Scientist: The target is an addiction module antidote protein of the HigA family, from Betaproteobacteria.

Target sequence: MMTIVRAGFGPRIFLPVVRGPARAPRHPGRFLETRFMRPAGISQDALARALGVSRRRVNELTRGRRAFTPDTAVRLGIFFGTDPLLWMHLQAAWDTHIAWRSLCGTADG

Starting minibinder: ELEEELERVLDKFAELFGDAGREFRRRFRRIAANLSDAEIKILINVLEFWGKQFQQRALKDNSPPSPTELLDSFEELMEDFE

Predicted complex (target, then binder):
Amino acid sequence: MMTIVRAGFGPRIFLPVVRGPARAPRHPGRFLETRFMRPAGISQDALARALGVSRRRVNELTRGRRAFTPDTAVRLGIFFGTDPLLWMHLQAAWDTHIAWRSLCGTADG
Amino acid sequence: ELEEELERVLDKFAELFGDAGREFRRRFRRIAANLSDAEIKILINVLEFWGKQFQQRALKDNSPPSPTELLDSFEELMEDFE
Repeated sequence: MMTIVRAGFGPRIFLPVVRGPARAPRHPGRFLETRFMRPAGISQDALARALGVSRRRVNELTRGRRAFTPDTAVRLGIFFGTDPLLWMHLQAAWDTHIAWRSLCGTADG
Repeated sequence: ELEEELERVLDKFAELFGDAGREFRRRFRRIAANLSDAEIKILINVLEFWGKQFQQRALKDNSPPSPTELLDSFEELMEDFE
């Protein structure tokens, strides 16, 4: 996939004009809370114990104040029985969204 | 392959959950054409996880999810990708 950022000079000829995403991606922490914890009835405290991490770390993850790392993604994949790469894809989409807003996007005003 | 895997999961939901599952499948197909492969993989994981949770609930507690609960859950999920 080719991505274009705003650039003053470069090989513009080889890149298509790429618009930003049509919709903001869901923050991975909200996705964890709403799509996994809530349906399974798992509290932040119970998840922290199951993952072997602090309650604060789980709270920060669900609130979007802490990035999902590969270590966290594997722990979640083992606990929920999902592909660990799920969480890294969500985090990458979020990080790219933030970078896009910072470099290319402005609110219409 | 991803599309085939997604179709199998959607078909399973339609079989398990009747009209609610079929309505979800119809709506999901409409927006799935606009999703990336990564987004499709994410959805497959969520739906497989929900399928396990709902089946375990039906077997373990003899309390399968109601049609309303299913449709609300599916609607919330679809809004994440619309």

All structures and binding effects discussed here are computed predictions, not measurements.

The first step is F49I, in the binder's helix 3. What happens?

Colleague: F49 rests against the target's F36, A40 and F80. With isoleucine the design ranks worse, and no reliable pose emerges. A shorter, branched side chain probably cannot cover this hydrophobic patch as the ring does.

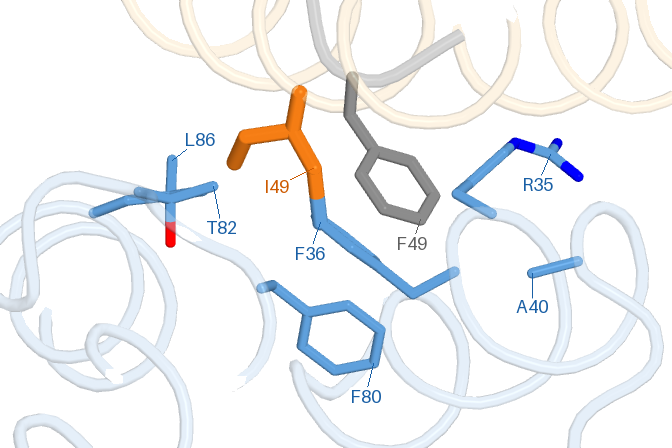
F49I near target F36, A40 and F80, with the old side chain gray, the new one orange and target residues blue. Only one of the repeated predictions is pictured each time, with dashes for its possible hydrogen bonds; only those that persist from model to model count as bonds in the text.

Scientist: What about F49P together with E82R?

Colleague: Besides the same ring, this replaces a binder loop glutamate that grazes target R23. The modelled interaction gets far weaker, and the binder's placement is uncertain. Proline may disrupt helix 3, and arginine may repel R23, but their effects cannot be separated.

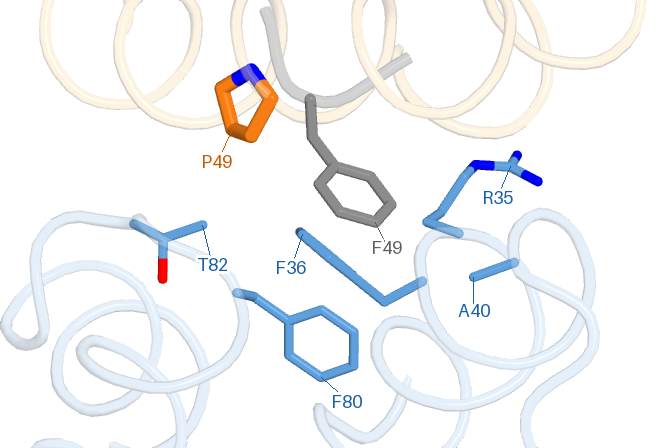
F49P with target F36, A40 and F80.

Scientist: And K12R with P64A?

Colleague: Neither binder residue, K12 in helix 1 or P64 in a loop, keeps contact with the target. The ranking is about the same. Their replacements also stay off the interface, which likely explains it. The starting design remains the reference, the best so far on which each step builds.

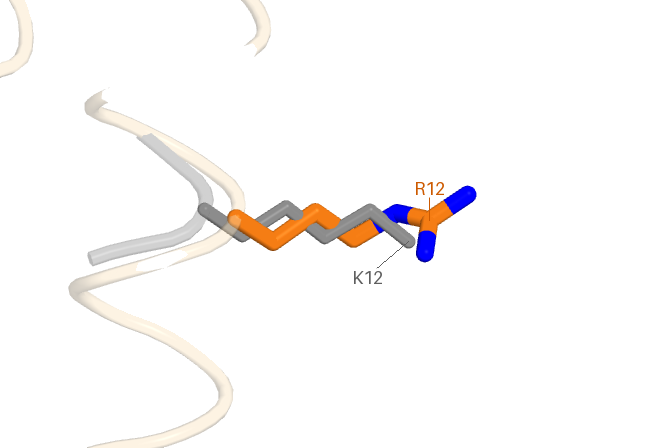
K12R, with no target residue near enough to draw.

Scientist: Next come V46T and S73N.

Colleague: V46, in helix 3, lies against target F31 and F36, while S73, in helix 4, has no lasting contact. This pair ranks better and becomes the reference. T46 keeps F36, N73 just reaches target P39, and binder E39 loses its salt bridge to target R23. Those contacts don't explain the gain, and neither change can be credited alone.

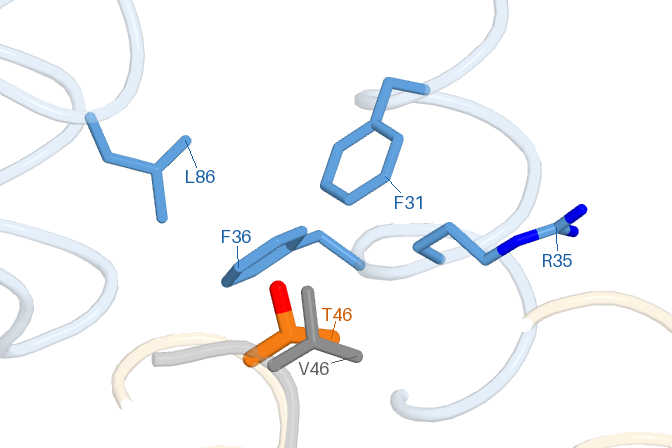
V46T beside target F31 and F36.

Scientist: How do N34Y and D80L fare?

Colleague: N34, in helix 2, only brushes target R19. Binder D80, in helix 4, forms salt bridges with target R26 and R35, packs against R26 and F31, and hydrogen-bonds to R23 through its backbone. The design ranks far worse, with no dependable pose. Removing an acid from between arginines is the likelier cause, though the tyrosine could contribute.

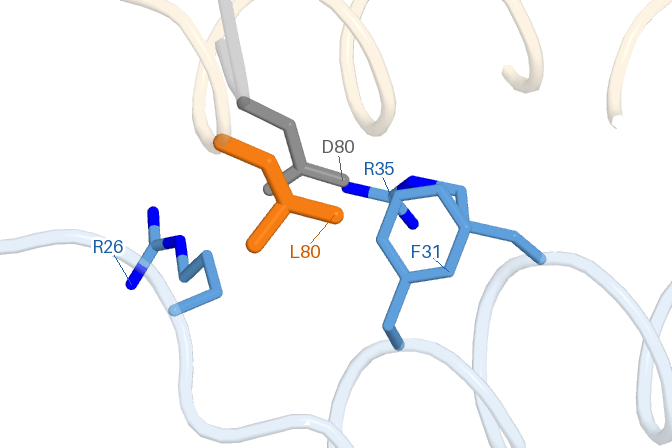
D80L laid onto the earlier design's pose, with target R26, F31 and R35.

Scientist: Suppose the binder takes F49N.

Colleague: The phenylalanine still contacts target F36, A40 and F80, and without it the modelled interaction weakens. Asparagine touches F36 and hydrogen-bonds to the backbone of F80, but that apparently cannot replace a broad nonpolar face.

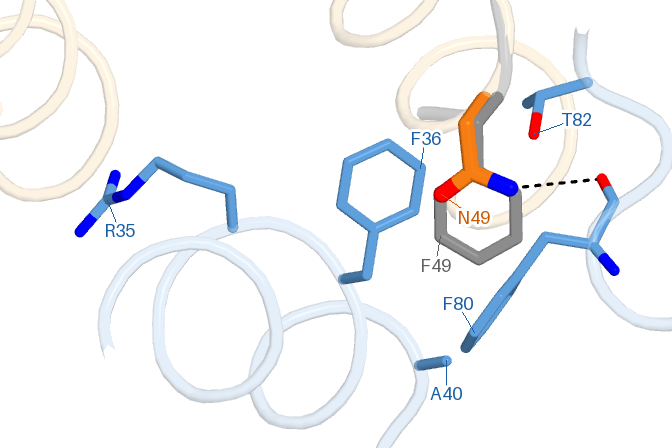
F49N with target F36, A40 and F80.

Scientist: What does N73Y do?

Colleague: Binder N73 is only at the edge of target P39. Tyrosine ranks better and is carried forward. It packs against P39, and the salt bridge from binder E39 to target R23 returns. Aromatic rings sit well on proline, so the larger side chain probably turns a near miss into useful contact.

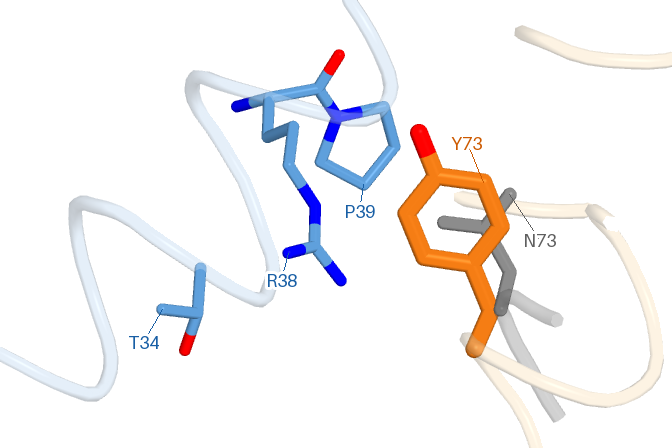
N73Y near target T34, R38 and P39.

Scientist: And E79S, in the same helix?

Colleague: Binder E79 makes only glancing contact with target R26. The ranking hardly moves, so the reference keeps glutamate. Serine hydrogen-bonds to R26, while binder F49 loses touch with target A40. This position seems too peripheral for its charge to matter much.

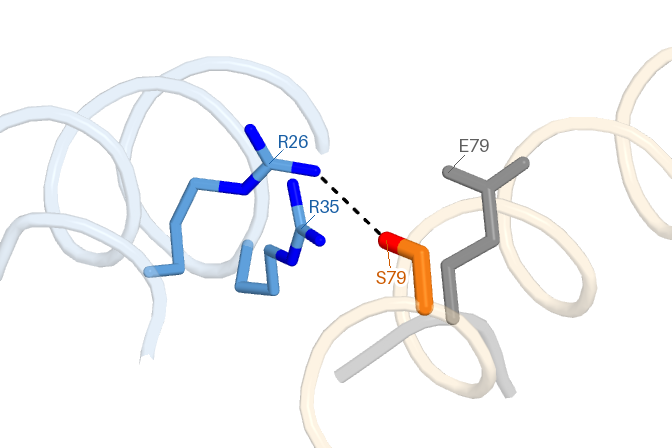
E79S with target R26 and R35.

Scientist: Now F49N is combined with L77M.

Colleague: Binder F49 covers target F36, A40 and F80, and L77, in helix 4, leans on target F31. The result ranks far worse, and no trustworthy pose is found. F49N already hurt on its own. Methionine may add to the damage, but the reference has changed since then, so its share is unclear.

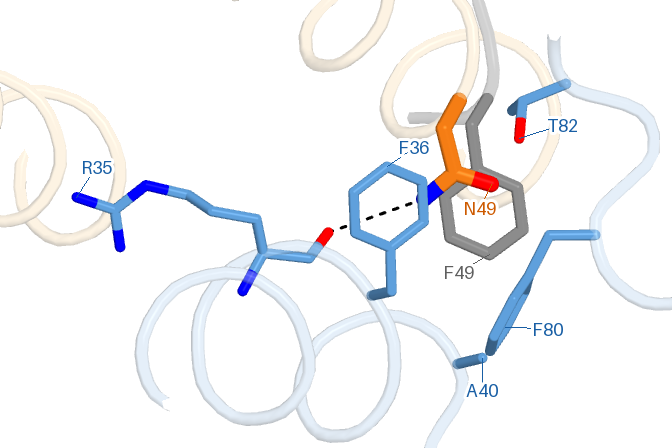
F49N alongside target F36, A40 and F80.

Scientist: What about W50Q with L77E?

Colleague: Binder W50, in helix 3, lies on target R35 and P39 and hydrogen-bonds to the R35 backbone. L77 touches target F31. The modelled interaction gets much weaker. Q50 keeps the hydrogen bond and P39, while E77 packs on R35 and forms salt bridges with R26 and R35. Binder T46 and Q53 also gain contacts, but I42 loses target L86 and D80 loses F31. The new polar pairings probably cannot repay the lost hydrophobic packing, whichever change costs more.

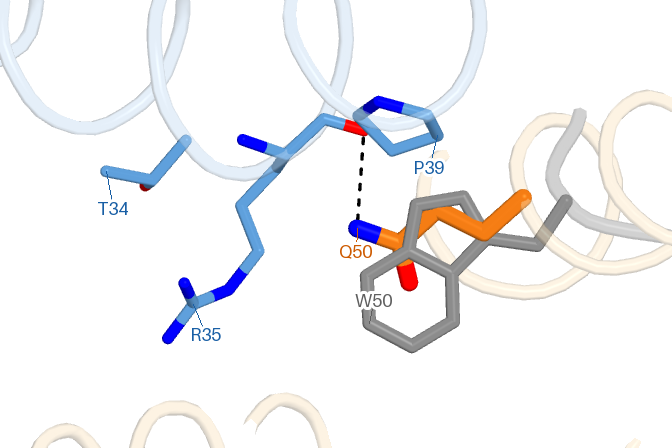
W50Q with target T34, R35 and P39.

Scientist: How does I42L turn out?

Colleague: I42, in helix 3, nestles among target F31, L86, H89 and L90. Although leucine is its isomer, the design ranks far worse. L42 keeps F31, L86 and L90 but loses H89, and binder E39 loses its bridge to R23. That suggests a pocket sensitive to where the side chain branches, though the contact differences look modest for such a drop.

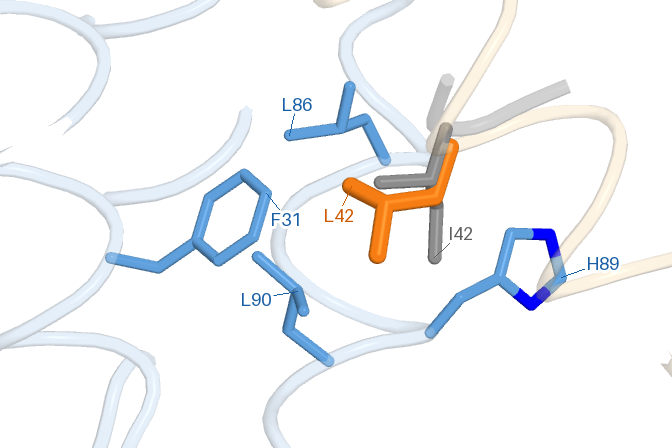
I42L among target F31, L86, H89 and L90.

Scientist: Then F54Q and E82A?

Colleague: Binder F54, in helix 3, skims target P39, and E82 skims R23. Together the changes rank worse. Q54 has no stable contact, and A82 still grazes R23. Binder T46 shifts from target F36 to R35, and W50 loses both its packing and its hydrogen bond with R35. F54 may support W50, or the lost charge may matter; this step cannot tell.

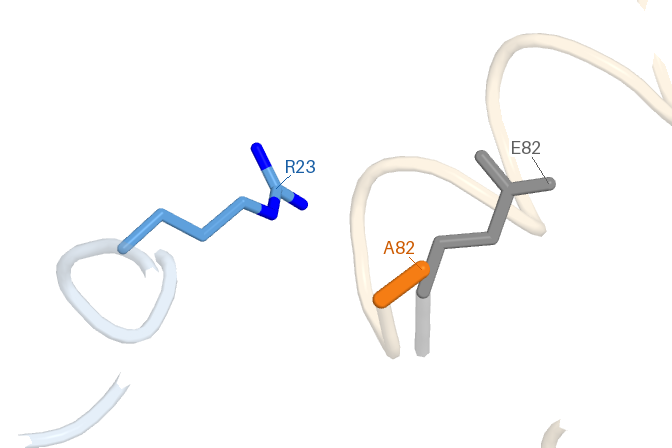
E82A near target R23.

Scientist: What comes of N45Y?

Colleague: Binder N45, in helix 3, touches target T82 and L86 and hydrogen-bonds to the backbone of D83. With tyrosine, the modelled interaction is weaker. Y45 packs on D83 and L86 and hydrogen-bonds to D83, but no longer to its backbone. An amide likely suits the main chain of that target loop better than a bulky ring.

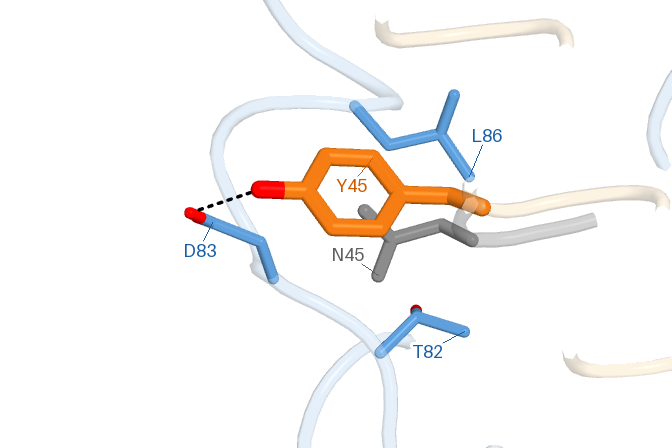
N45Y with target T82, D83 and L86.

Scientist: And E82F by itself?

Colleague: Binder E82 has only its light contact with target R23, yet the change ranks far worse. F82 hydrogen-bonds to R23 through its backbone, while binder E39 loses its bridge to R23 and I42 loses L86. Every replacement here has removed an acid and accompanied a decline, so negative charge near the target's arginines may count for more than the contact suggests.

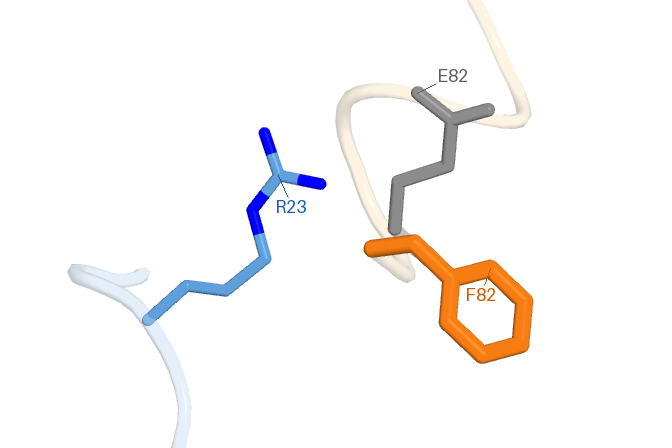
E82F beside target R23.

Scientist: Consider K41F.

Colleague: Binder K41, in helix 3, has no persistent partner on the target. The modelled interaction gets stronger, making this the new reference. F41 packs against target D83, L85, L86 and H89, although binder N45 lets go of T82 and F49 of A40. The ring probably extends the hydrophobic contact next to I42 onto surface the lysine left unused.

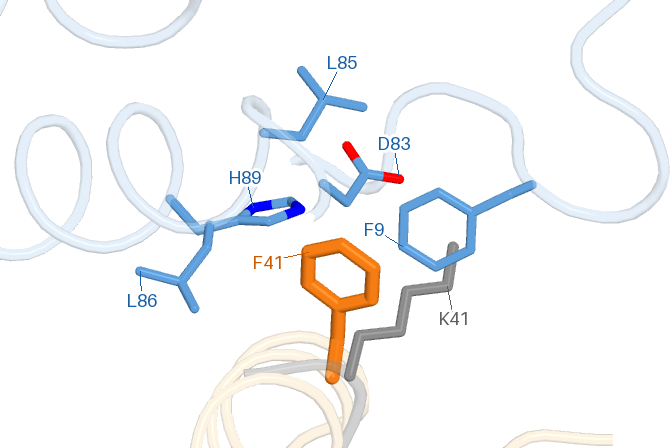
K41F with target F9, D83, L85, L86 and H89.

Scientist: What about E39D with N45Q?

Colleague: Binder E39, in helix 3, pairs with target R23, while N45 bonds to the D83 backbone and touches L86. The design ranks better, and both changes stay. D39 pairs with target R26 instead, as binder D80 gives up that bridge and F81 gains packing on R26. Q45 keeps the backbone bond and L86 and adds packing on D83. Each retains its chemistry at a different length, which may improve the fit, but neither is tested alone.

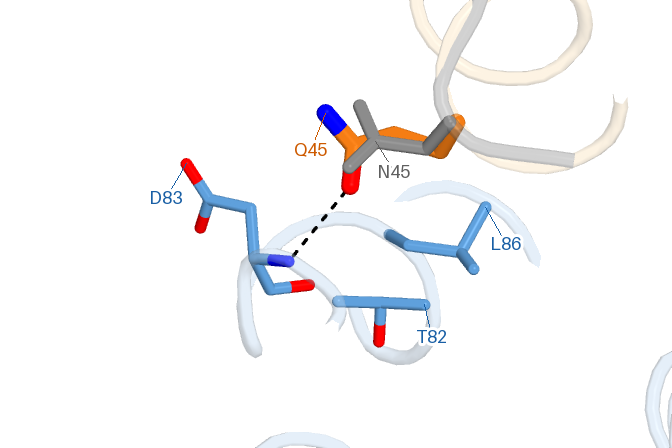
N45Q with target T82, D83 and L86.

Scientist: Next, F28M and L59A.

Colleague: Binder F28, in helix 2, and L59, in helix 3, make no regular contact with the target. The pair ranks better and joins the reference. Neither new residue engages the target, but binder F81 gains contact with target F31. A shift in the binder's own packing is possible, though the contacts don't establish the cause.

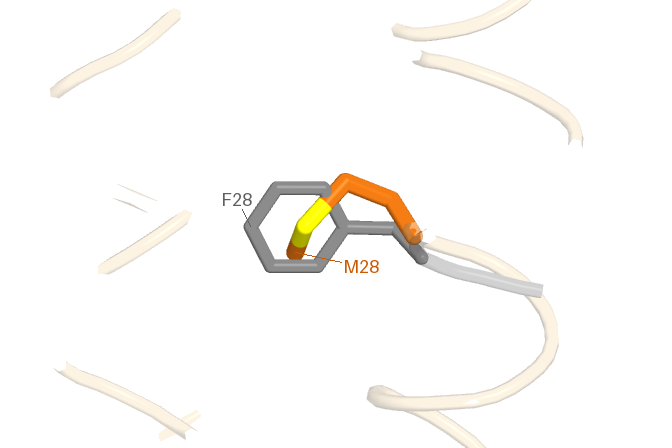
F28M, with no target residue close enough to show.

Scientist: And T46I?

Colleague: Binder T46 sits against target F31 and F36. Isoleucine makes the modelled interaction weaker, so threonine stays. I46 keeps both and adds R35, but binder I42 and L77 lose F31. Binder D39 also switches from target R26 to R23, and D80 regains R26. Being larger than valine or threonine, isoleucine may crowd its neighbours off F31.

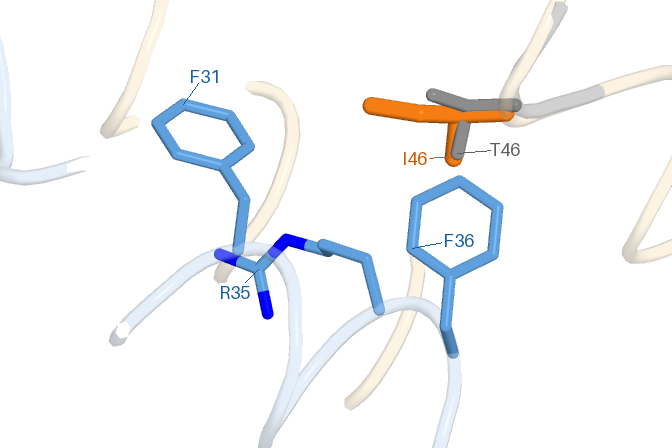
T46I with target F31, R35 and F36.

Scientist: Which design is best overall?

Colleague: The one carrying F28M, E39D, K41F, N45Q, V46T, L59A and S73Y. It ranks far better than the start, and its interface is predicted with confidence.

Its sequence is: ELEEELERVLDKFAELFGDAGREFRRRMRRIAANLSDADIFILIQTLEFWGKQFQQRAAKDNSPPSPTELLDYFEELMEDFE

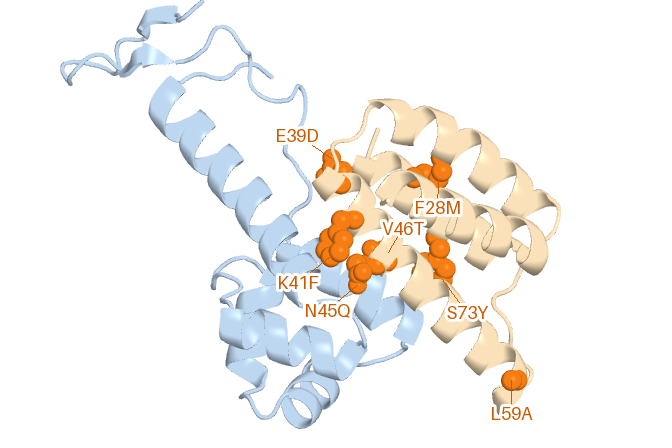
The whole final complex, with the target pale blue, the binder pale orange and side chains that differ from the start as orange spheres.

Scientist: So what does this target want from a binder?

Colleague: The predictions favor well-fitted hydrophobic side chains along the binder's helix 3. That means phenylalanine at 41 over target L85, L86 and H89, isoleucine at 42 among F31, L86, H89 and L90, and phenylalanine at 49 against F36 and F80. A compact residue suits 46, and an amide at 45 reaches the backbone of target D83. Binder W50 and Y73 cover target P39, while L77 and F81 meet F31, though of these only the tyrosine is tested alone.

Around that core, they favor acids facing the target's arginines: binder D39 with R26, E76 with R35 and R38, D80 with R35, and E82 near R23. They argue against losing the ring at 49, using leucine at 42, adding bulk at 46 or placing tyrosine at 45. Removing the acid at 82, and probably at 80, is also disfavored, as is trading hydrophobic packing for extra polar contacts.